The target was small nuclear ribonucleoprotein E from Paramecium.

Target sequence: MQHPPYQRKPQKKITQPLHAFFTLFTEKTQLEIWLVENDNLRIQGKLAGFDEYLNLVLDRAVEYDRKTKATKELGKILLKGENIVLVRTLEDVKL

Starting minibinder sequence: MKKRYLGFEDFNGFLYIYNVDENGKPLPGPPILINYSLIKKIYENPKKLKEVFELFDKEISKEFIKKLEEILQ

Co-folded model of the target and the binder:
Amino acid sequence: MQHPPYQRKPQKKITQPLHAFFTLFTEKTQLEIWLVENDNLRIQGKLAGFDEYLNLVLDRAVEYDRKTKATKELGKILLKGENIVLVRTLEDVKL
Amino acid sequence: MKKRYLGFEDFNGFLYIYNVDENGKPLPGPPILINYSLIKKIYENPKKLKEVFELFDKEISKEFIKKLEEILQ
């Protein structure tokens, strides 16, 4: 069978969510996570892994209490996607 | 100065939000992801909605609010 004239997908989206997450992962971008159960806490850490349910592994994670302004070092943690309200970055992404 | 707009995609139960130009072409910049199951709670909580709203520039925030209202219809 000869090659069809359209050998690749008609469209390639650079901002596909998976590609964006791989960039955050490979650059170990510092993230901030907002939690379902405790609005005063923010989890901040470097993205070290993720899956299709947005369960996240963070390295050098810190728990920041917005009320007391205290921080607590957590090390390496797993956050289940069901407990995550919002994910954002804390620094300009190097892209 | 280039004007920025928002793009929206579904990503595994999260609303994936990213920057685009006036033609819908993706622009560089980190995305924001919001849990779809919590969008109603966010929209109905004025304090929480304000906190999320303030992650966006004033003009872009209107696009965000419109998207949330669309989802909740």

All structures and effects on binding described here were computed with a model, and none was measured.

The first round tried p.Pro28Asp, at a binder loop proline that had no lasting contact with the target. For this variant, we'd expect binding about on par with the starting design's. The aspartate lay against target Lys94, and binder Pro31 picked up target Thr89, but these contacts apparently added little. The mutation was not kept.

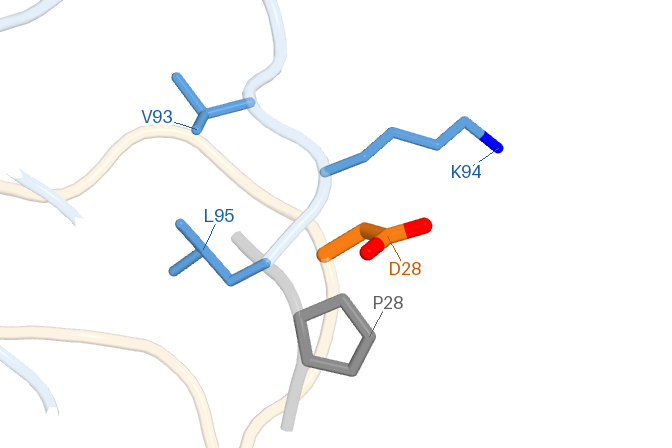
The p.Pro28Asp site, with the old side chain in gray, the new one in orange, and target Val93, Lys94 and Leu95 in blue. Only one of the repeated predictions is pictured each time, with dashes for its possible hydrogen bonds; the discussion ignores those that don't recur across predictions.

Round two paired p.Asn12Met with p.Lys25Asn, both in binder loops. Asn12 had touched target Glu52 and hydrogen-bonded to its backbone, while Lys25 had no regular partner. The pair raised predicted affinity, and both mutations were carried forward in the best design so far. Met12 gave up the hydrogen bond but spread across target Phe50, Asp51, Glu52 and Leu54, while binder Asn25 found no partner. A flexible, nonpolar side chain covering a partly hydrophobic patch was the likely explanation, though neither mutation was tested alone.

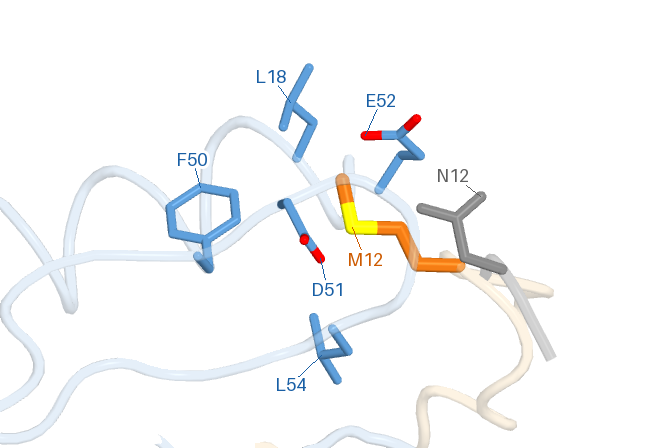
The p.Asn12Met site with target Leu18, Phe50, Asp51, Glu52 and Leu54.

Round three combined p.Phe11Ile, in the binder's first strand, with p.Leu55Met, in its second helix. Phe11 had nestled among target Pro17, Leu18, Phe21 and Leu54, and Leu55 against target Trp34, Leu86 and Arg88. The modelled grip loosened greatly relative to the best design so far. The binder shifted, Ile11 lost target Leu18 and Leu54, and Met55 lost target Leu86. Both replacements were still hydrophobic, so shape probably mattered at one site or both.

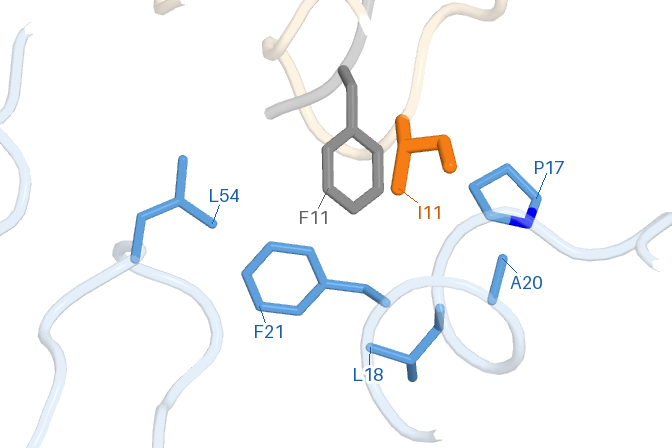
The p.Phe11Ile site with target Pro17, Leu18, Ala20, Phe21 and Leu54.

In round four, p.Phe14Leu replaced a ring on the binder's second strand that had rested on target Leu54 and Ile84. Carrying it, the binder was predicted to be far weaker than the best design so far. Leucine kept Leu54 but missed Ile84, and binder Met12 slipped off target Leu54. The ring's reach seemed necessary to span this hydrophobic patch, and perhaps to seat the neighboring loop.

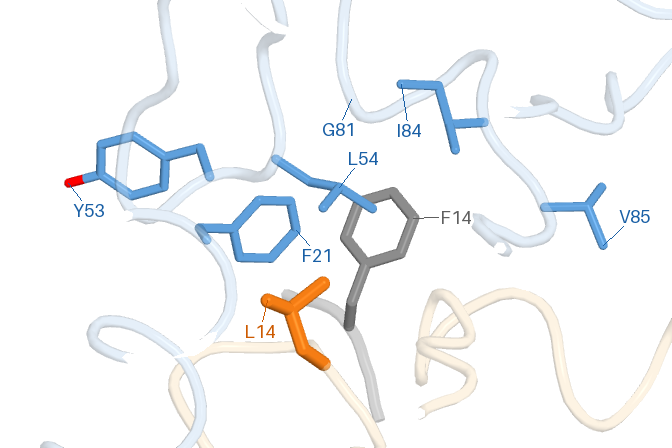
The p.Phe14Leu site, with target residues including Phe21, Leu54 and Ile84.

Round five brought p.Tyr18Phe and p.Pro26Phe, at strand and loop positions of the binder that had both touched target Thr15. We'd expect this variant to bind more weakly than the best design so far. Neither phenylalanine settled against the target, and binder Pro30 left target Thr89. Losing either the tyrosine's hydroxyl or the proline's backbone restraint may have unsettled this edge of the interface.

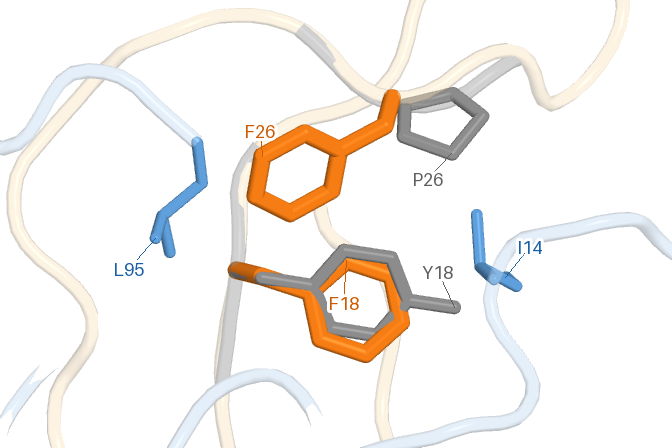
The p.Pro26Phe and p.Tyr18Phe sites with target Ile14 and Leu95, the old binder superimposed on the new pose.

Round six made p.Phe11Val and p.Met12Tyr. Binder Phe11 had sat among target Pro17, Leu18, Phe21 and Leu54, and Met12 along target Phe50 to Glu52 and Leu54. Together they lowered computed affinity sharply. Val11 retained only target Phe21, while Tyr12 reached target Phe21, Phe50 and Leu54 but left Asp51 and Glu52. Valine was probably too small to stand in for the ring, although the tyrosine may have contributed.

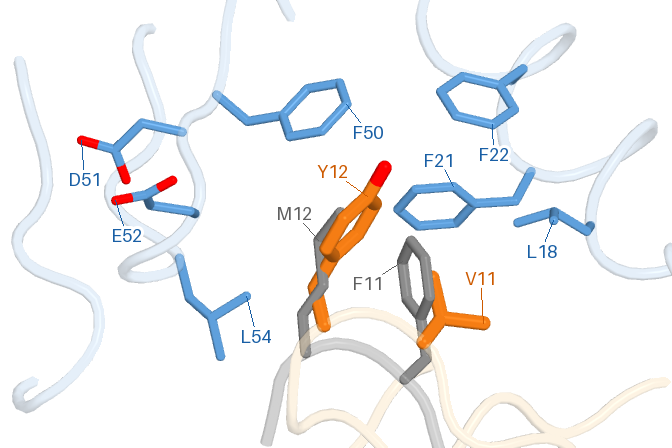
The p.Met12Tyr and p.Phe11Val sites, with target residues including Leu18, Phe21, Phe50 and Leu54.

Round seven tested p.Pro31Ser, where the binder's loop proline had leaned on target Leu95. The predicted grip loosened. Ser31 made backbone hydrogen bonds with target Thr89, but the Leu95 contact went, as did binder Pro30's contact with Thr89. The contacts alone did not explain the balance; possibly the new bonds, which compete with water, could not repay the loss of proline's rigidity.

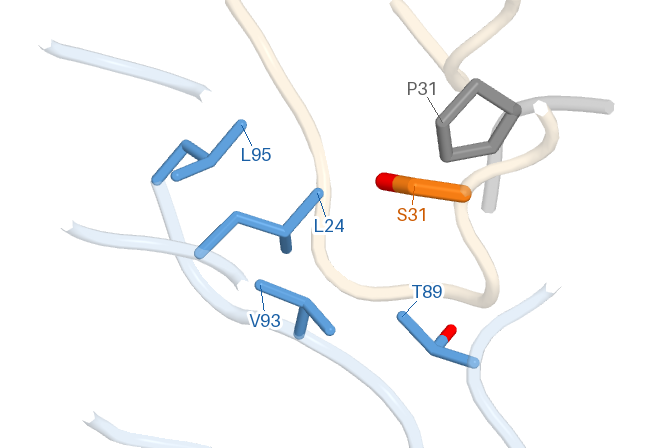
The p.Pro31Ser site with target Leu24, Thr89, Val93 and Leu95.

Round eight put p.Leu33Phe and p.Asn35Lys into the binder's third strand, whose backbone paired with target Val85 and Val87. Leu33 had touched target Phe21 and Val87, and Asn35 had hydrogen-bonded to the backbone of target Gly81 and Ile84. With both mutations, the binder was modelled as weaker than the best design so far. The strand pairing survived and Phe33 kept the same partners, but Lys35 lost the bond to Ile84, and binder Ile42 left target Val85. A short amide probably fitted that backbone better, though the bulkier Phe33 could have shared the blame.

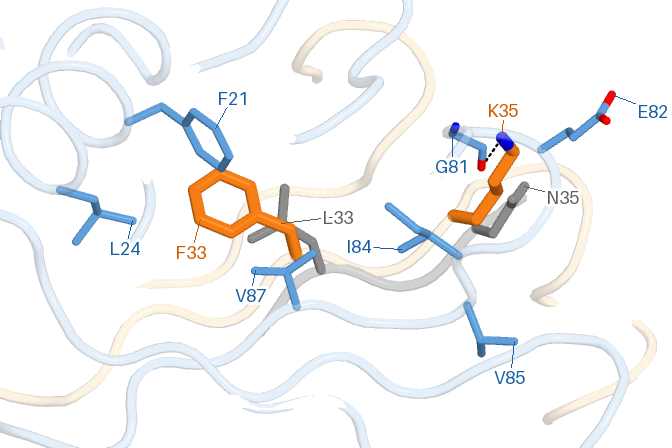
The p.Leu33Phe and p.Asn35Lys sites, with target residues including Phe21, Gly81, Ile84, Val85 and Val87.

Round nine changed the binder's second strand with p.Tyr16Leu and p.Tyr18Phe. Tyr16 had covered target Pro17 and Ala20, and Tyr18 had met target Thr15. Here we'd expect weaker binding than from the best design so far. Leu16 held only Pro17, Phe18 moved to target Gln16 and Leu95, and binder Met12 lost target Leu54. Fresh loop contacts near the target's C-terminus apparently did not offset those losses.

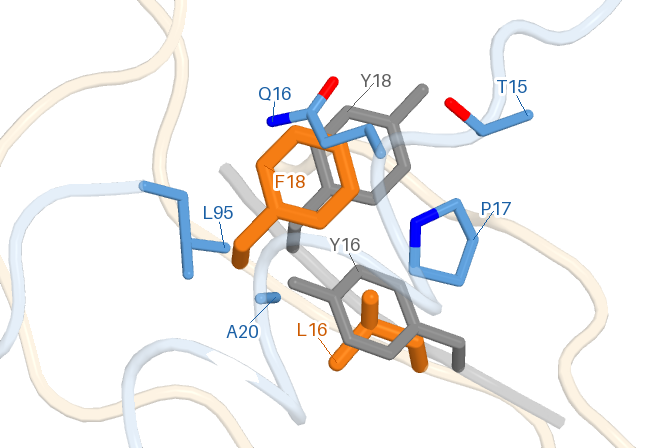
The p.Tyr16Leu and p.Tyr18Phe sites with target Thr15, Gln16, Pro17, Ala20 and Leu95.

Round ten joined p.Phe14Tyr to p.Pro26Gly. Binder Phe14 had bridged target Leu54 and Ile84, and Pro26 had touched target Thr15. The pair left predicted affinity essentially unchanged and was not adopted. Tyr14 preserved the bridge, suggesting that a ring of similar shape could serve even with a hydroxyl attached. Gly26 only grazed target Lys13, and contacts along the target's tail rearranged.

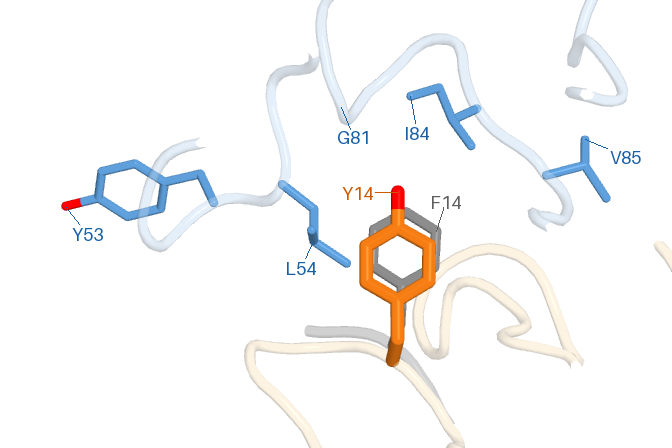
The p.Phe14Tyr site with target Tyr53, Leu54, Gly81, Ile84 and Val85.

Round eleven tried p.Phe11Ile with p.Leu55Phe. Binder Phe11 had contacted target Pro17, Leu18, Phe21 and Leu54, and Leu55 had met target Trp34, Leu86 and Arg88. The computed grip slackened a great deal. Ile11 reached only Pro17, and both Phe55 and binder Val52 came off Leu86. Isoleucine may have underfilled its site while phenylalanine fitted awkwardly in the other, but their effects could not be separated.

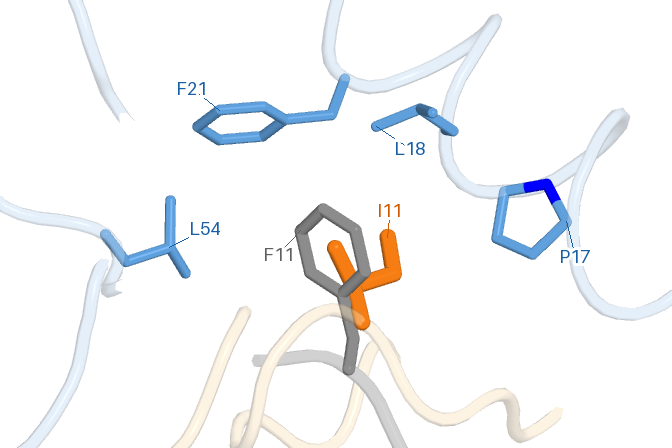
The p.Phe11Ile site with target Pro17, Leu18, Phe21 and Leu54.

Round twelve placed p.Lys48Glu and p.Leu55His in the binder's second helix. Lys48 had formed a salt bridge with target Asp39, close to the like charge of target Arg42, and Leu55 had lain against target Trp34, Leu86 and Arg88. Carrying these, the binder was predicted to be much weaker than the best design so far. Glu48 touched Trp34 but set a negative charge beside Asp39, which paired with binder Lys41 instead. His55 merely brushed Arg88. Charge repulsion and lost hydrophobic packing were both plausible causes.

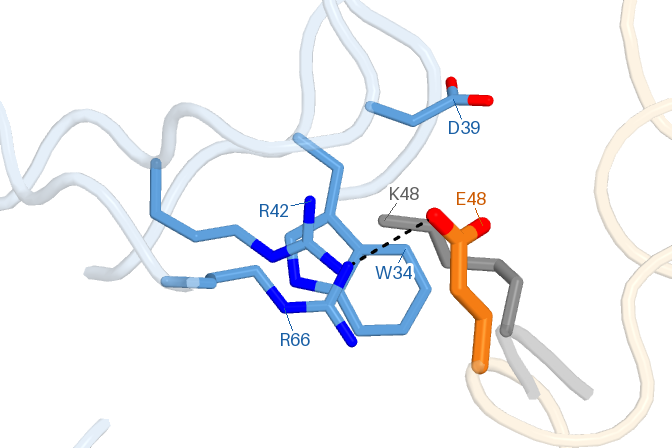
The p.Lys48Glu site with target Trp34, Asp39, Arg42 and Arg66, the old binder superimposed on the new pose.

Round thirteen introduced p.Met12Lys and p.Phe14Trp. Binder Met12 had covered target Phe50 to Glu52 and shared target Leu54 with Phe14, which also touched target Ile84. We'd expect binding far below that of the best design so far. Lys12 kept only Glu52, whereas Trp14 kept the old partners and added target Val87. That pointed to a charged side chain abandoning the hydrophobic patch, without ruling out crowding by tryptophan.

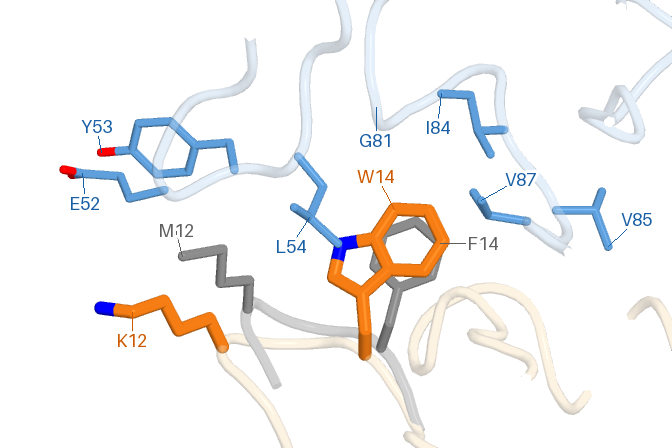
The p.Phe14Trp and p.Met12Lys sites, with target residues including Glu52, Leu54, Ile84 and Val87.

In round fourteen, p.Phe11Tyr added a hydroxyl to the binder ring lying among target Pro17, Leu18, Phe21 and Leu54. This alone cut modelled affinity steeply. Tyr11 lost Phe21 and Leu54, and binder Met12 lost Leu54 too. The site probably had neither room nor a partner for the polar group, so the ring was displaced.

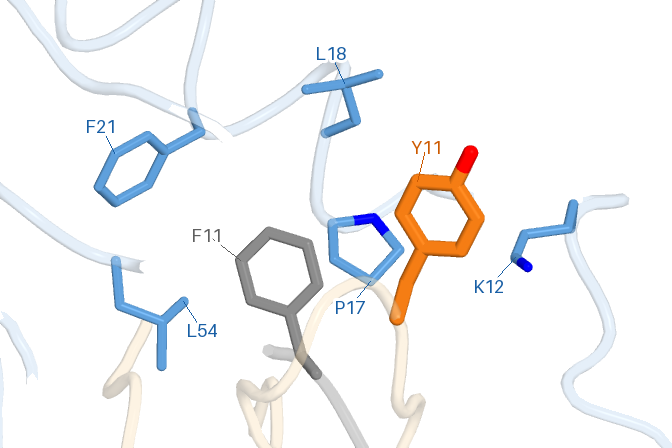
The p.Phe11Tyr site with target Lys12, Pro17, Leu18, Phe21 and Leu54.

Round fifteen combined p.Phe14Val with p.Leu33Trp. Binder Phe14 had rested on target Leu54 and Ile84, and Leu33 on target Phe21 and Val87. The predicted grip became far looser. Trp33 added target Ala20 and Leu24, but Val14 fell short of Ile84, and binder Phe11 and Met12 lost Phe21 and Leu54, respectively. Shortening position 14 likely hurt, as it had with leucine, and the tryptophan may have crowded Phe11 aside.

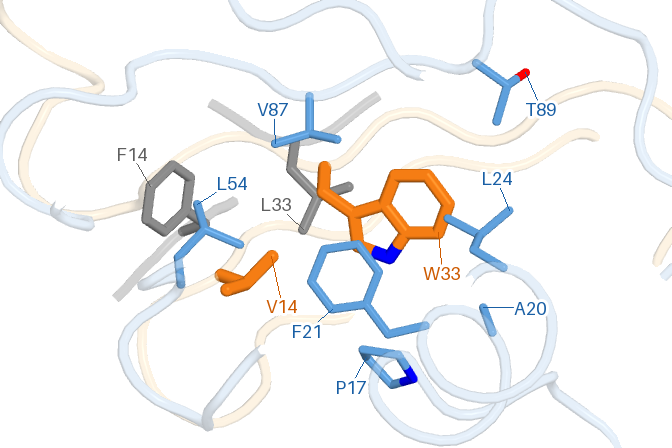
The p.Leu33Trp and p.Phe14Val sites, with target residues including Ala20, Phe21, Leu24, Leu54 and Val87.

Round sixteen made p.Tyr16Phe and p.Glu51Ile. Binder Tyr16 had touched target Pro17 and Ala20. Glu51, on the binder's second helix, had lain against target Trp34, near Asp39, forming salt bridges with target Arg42 and Arg66. With this pair, the binder was computed to be far weaker than the best design so far. Phe16 kept its contacts, while Ile51 held only Trp34 and binder Val52 left target Leu86. The missing salt bridges were the likelier cause, though no variant isolated them.

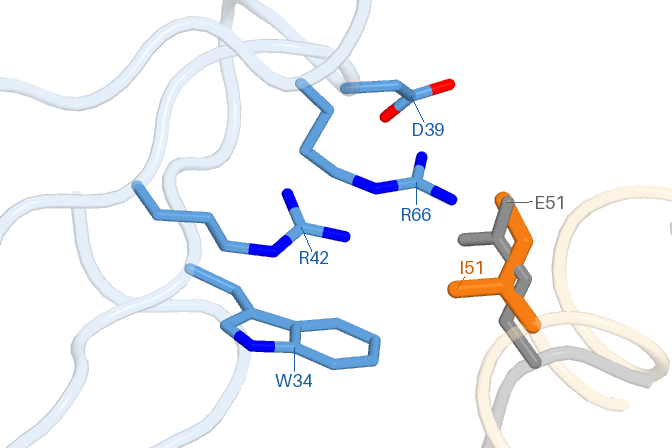
The p.Glu51Ile site with target Trp34, Asp39, Arg42 and Arg66.

Round seventeen tested p.Leu38Glu in the binder's first helix, where leucine had touched target Val85. For this variant we'd expect stronger binding than from the best design so far, which it replaced. Glu38 kept Val85 and reached target Val36, while binder Asn19 and Ile32 gained target Leu95. Glutamate can lay its methylenes against nonpolar residues and leave its charge in water, which may have suited this spot. It formed no salt bridge, and the contacts explained the gain only in part.

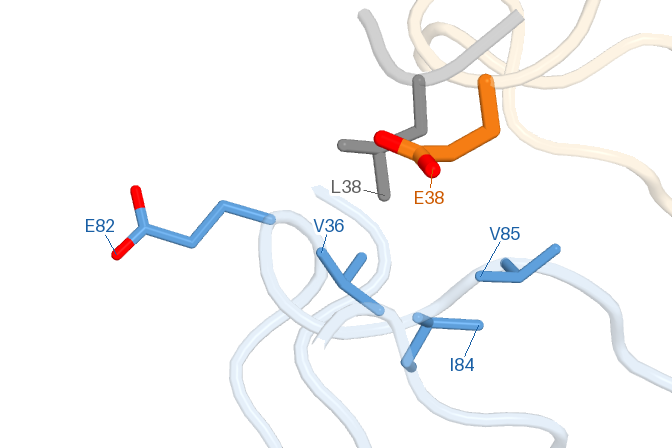
The p.Leu38Glu site with target Val36, Glu82, Ile84 and Val85.

Round eighteen made p.Ile60Asp in the binder's third helix, at a residue that had only skimmed target Leu95. It lowered predicted affinity greatly against the best design so far. Asp60 found no stable partner, and the binder shifted, losing contacts that included Met12's with target Asp51, although binder Lys62 gained a salt bridge to target Asp92. So slight an original contact could hardly explain this; perhaps the isoleucine had supported the binder's own fold.

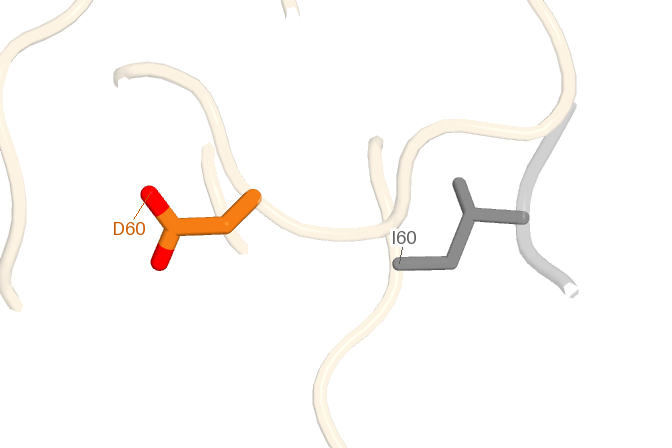
The p.Ile60Asp site, the old binder superimposed on the new pose, with no target residue near enough to draw.

The best design overall came from round seventeen and carried p.Asn12Met, p.Lys25Asn and p.Leu38Glu. It was predicted to bind far better than the starting design, and its interface was modelled with confidence.

Final sequence: MKKRYLGFEDFMGFLYIYNVDENGNPLPGPPILINYSEIKKIYENPKKLKEVFELFDKEISKEFIKKLEEILQ

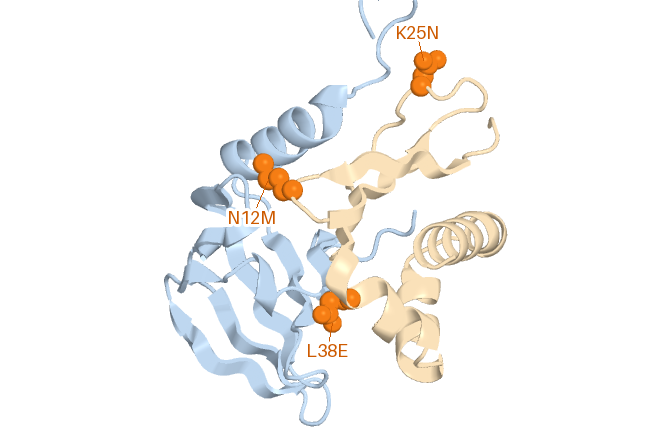
The final complex, with the target in pale blue, the binder in pale orange, and side chains that differ from the start as orange spheres.

The predictions favored a close hydrophobic fit across target Pro17, Leu18, Phe21, Phe50, Leu54 and Ile84. On the binder, that meant phenylalanine at 11, a flexible nonpolar methionine at 12, and phenylalanine or perhaps tyrosine at 14. They also favored keeping binder Leu33 and Asn35 on the strand paired with target Val85 and Val87, and binder Leu55 against target Trp34 and Leu86. Among the binder's charges, the preferred arrangement had Lys48 facing target Asp39, Glu51 facing target Arg42 and Arg66, and glutamate at 38 beside target Val36 and Val85.

Single mutations argued against a hydroxyl on the binder's ring at 11, a smaller side chain at 14, serine for Pro31 and aspartate for Ile60. Paired mutations argued, less cleanly, against shrinking position 11, putting lysine at 12 or 35, replacing Tyr18 or Leu55, and breaking the salt bridges. In these models, new contacts at the rim did not make up for a disturbed hydrophobic center.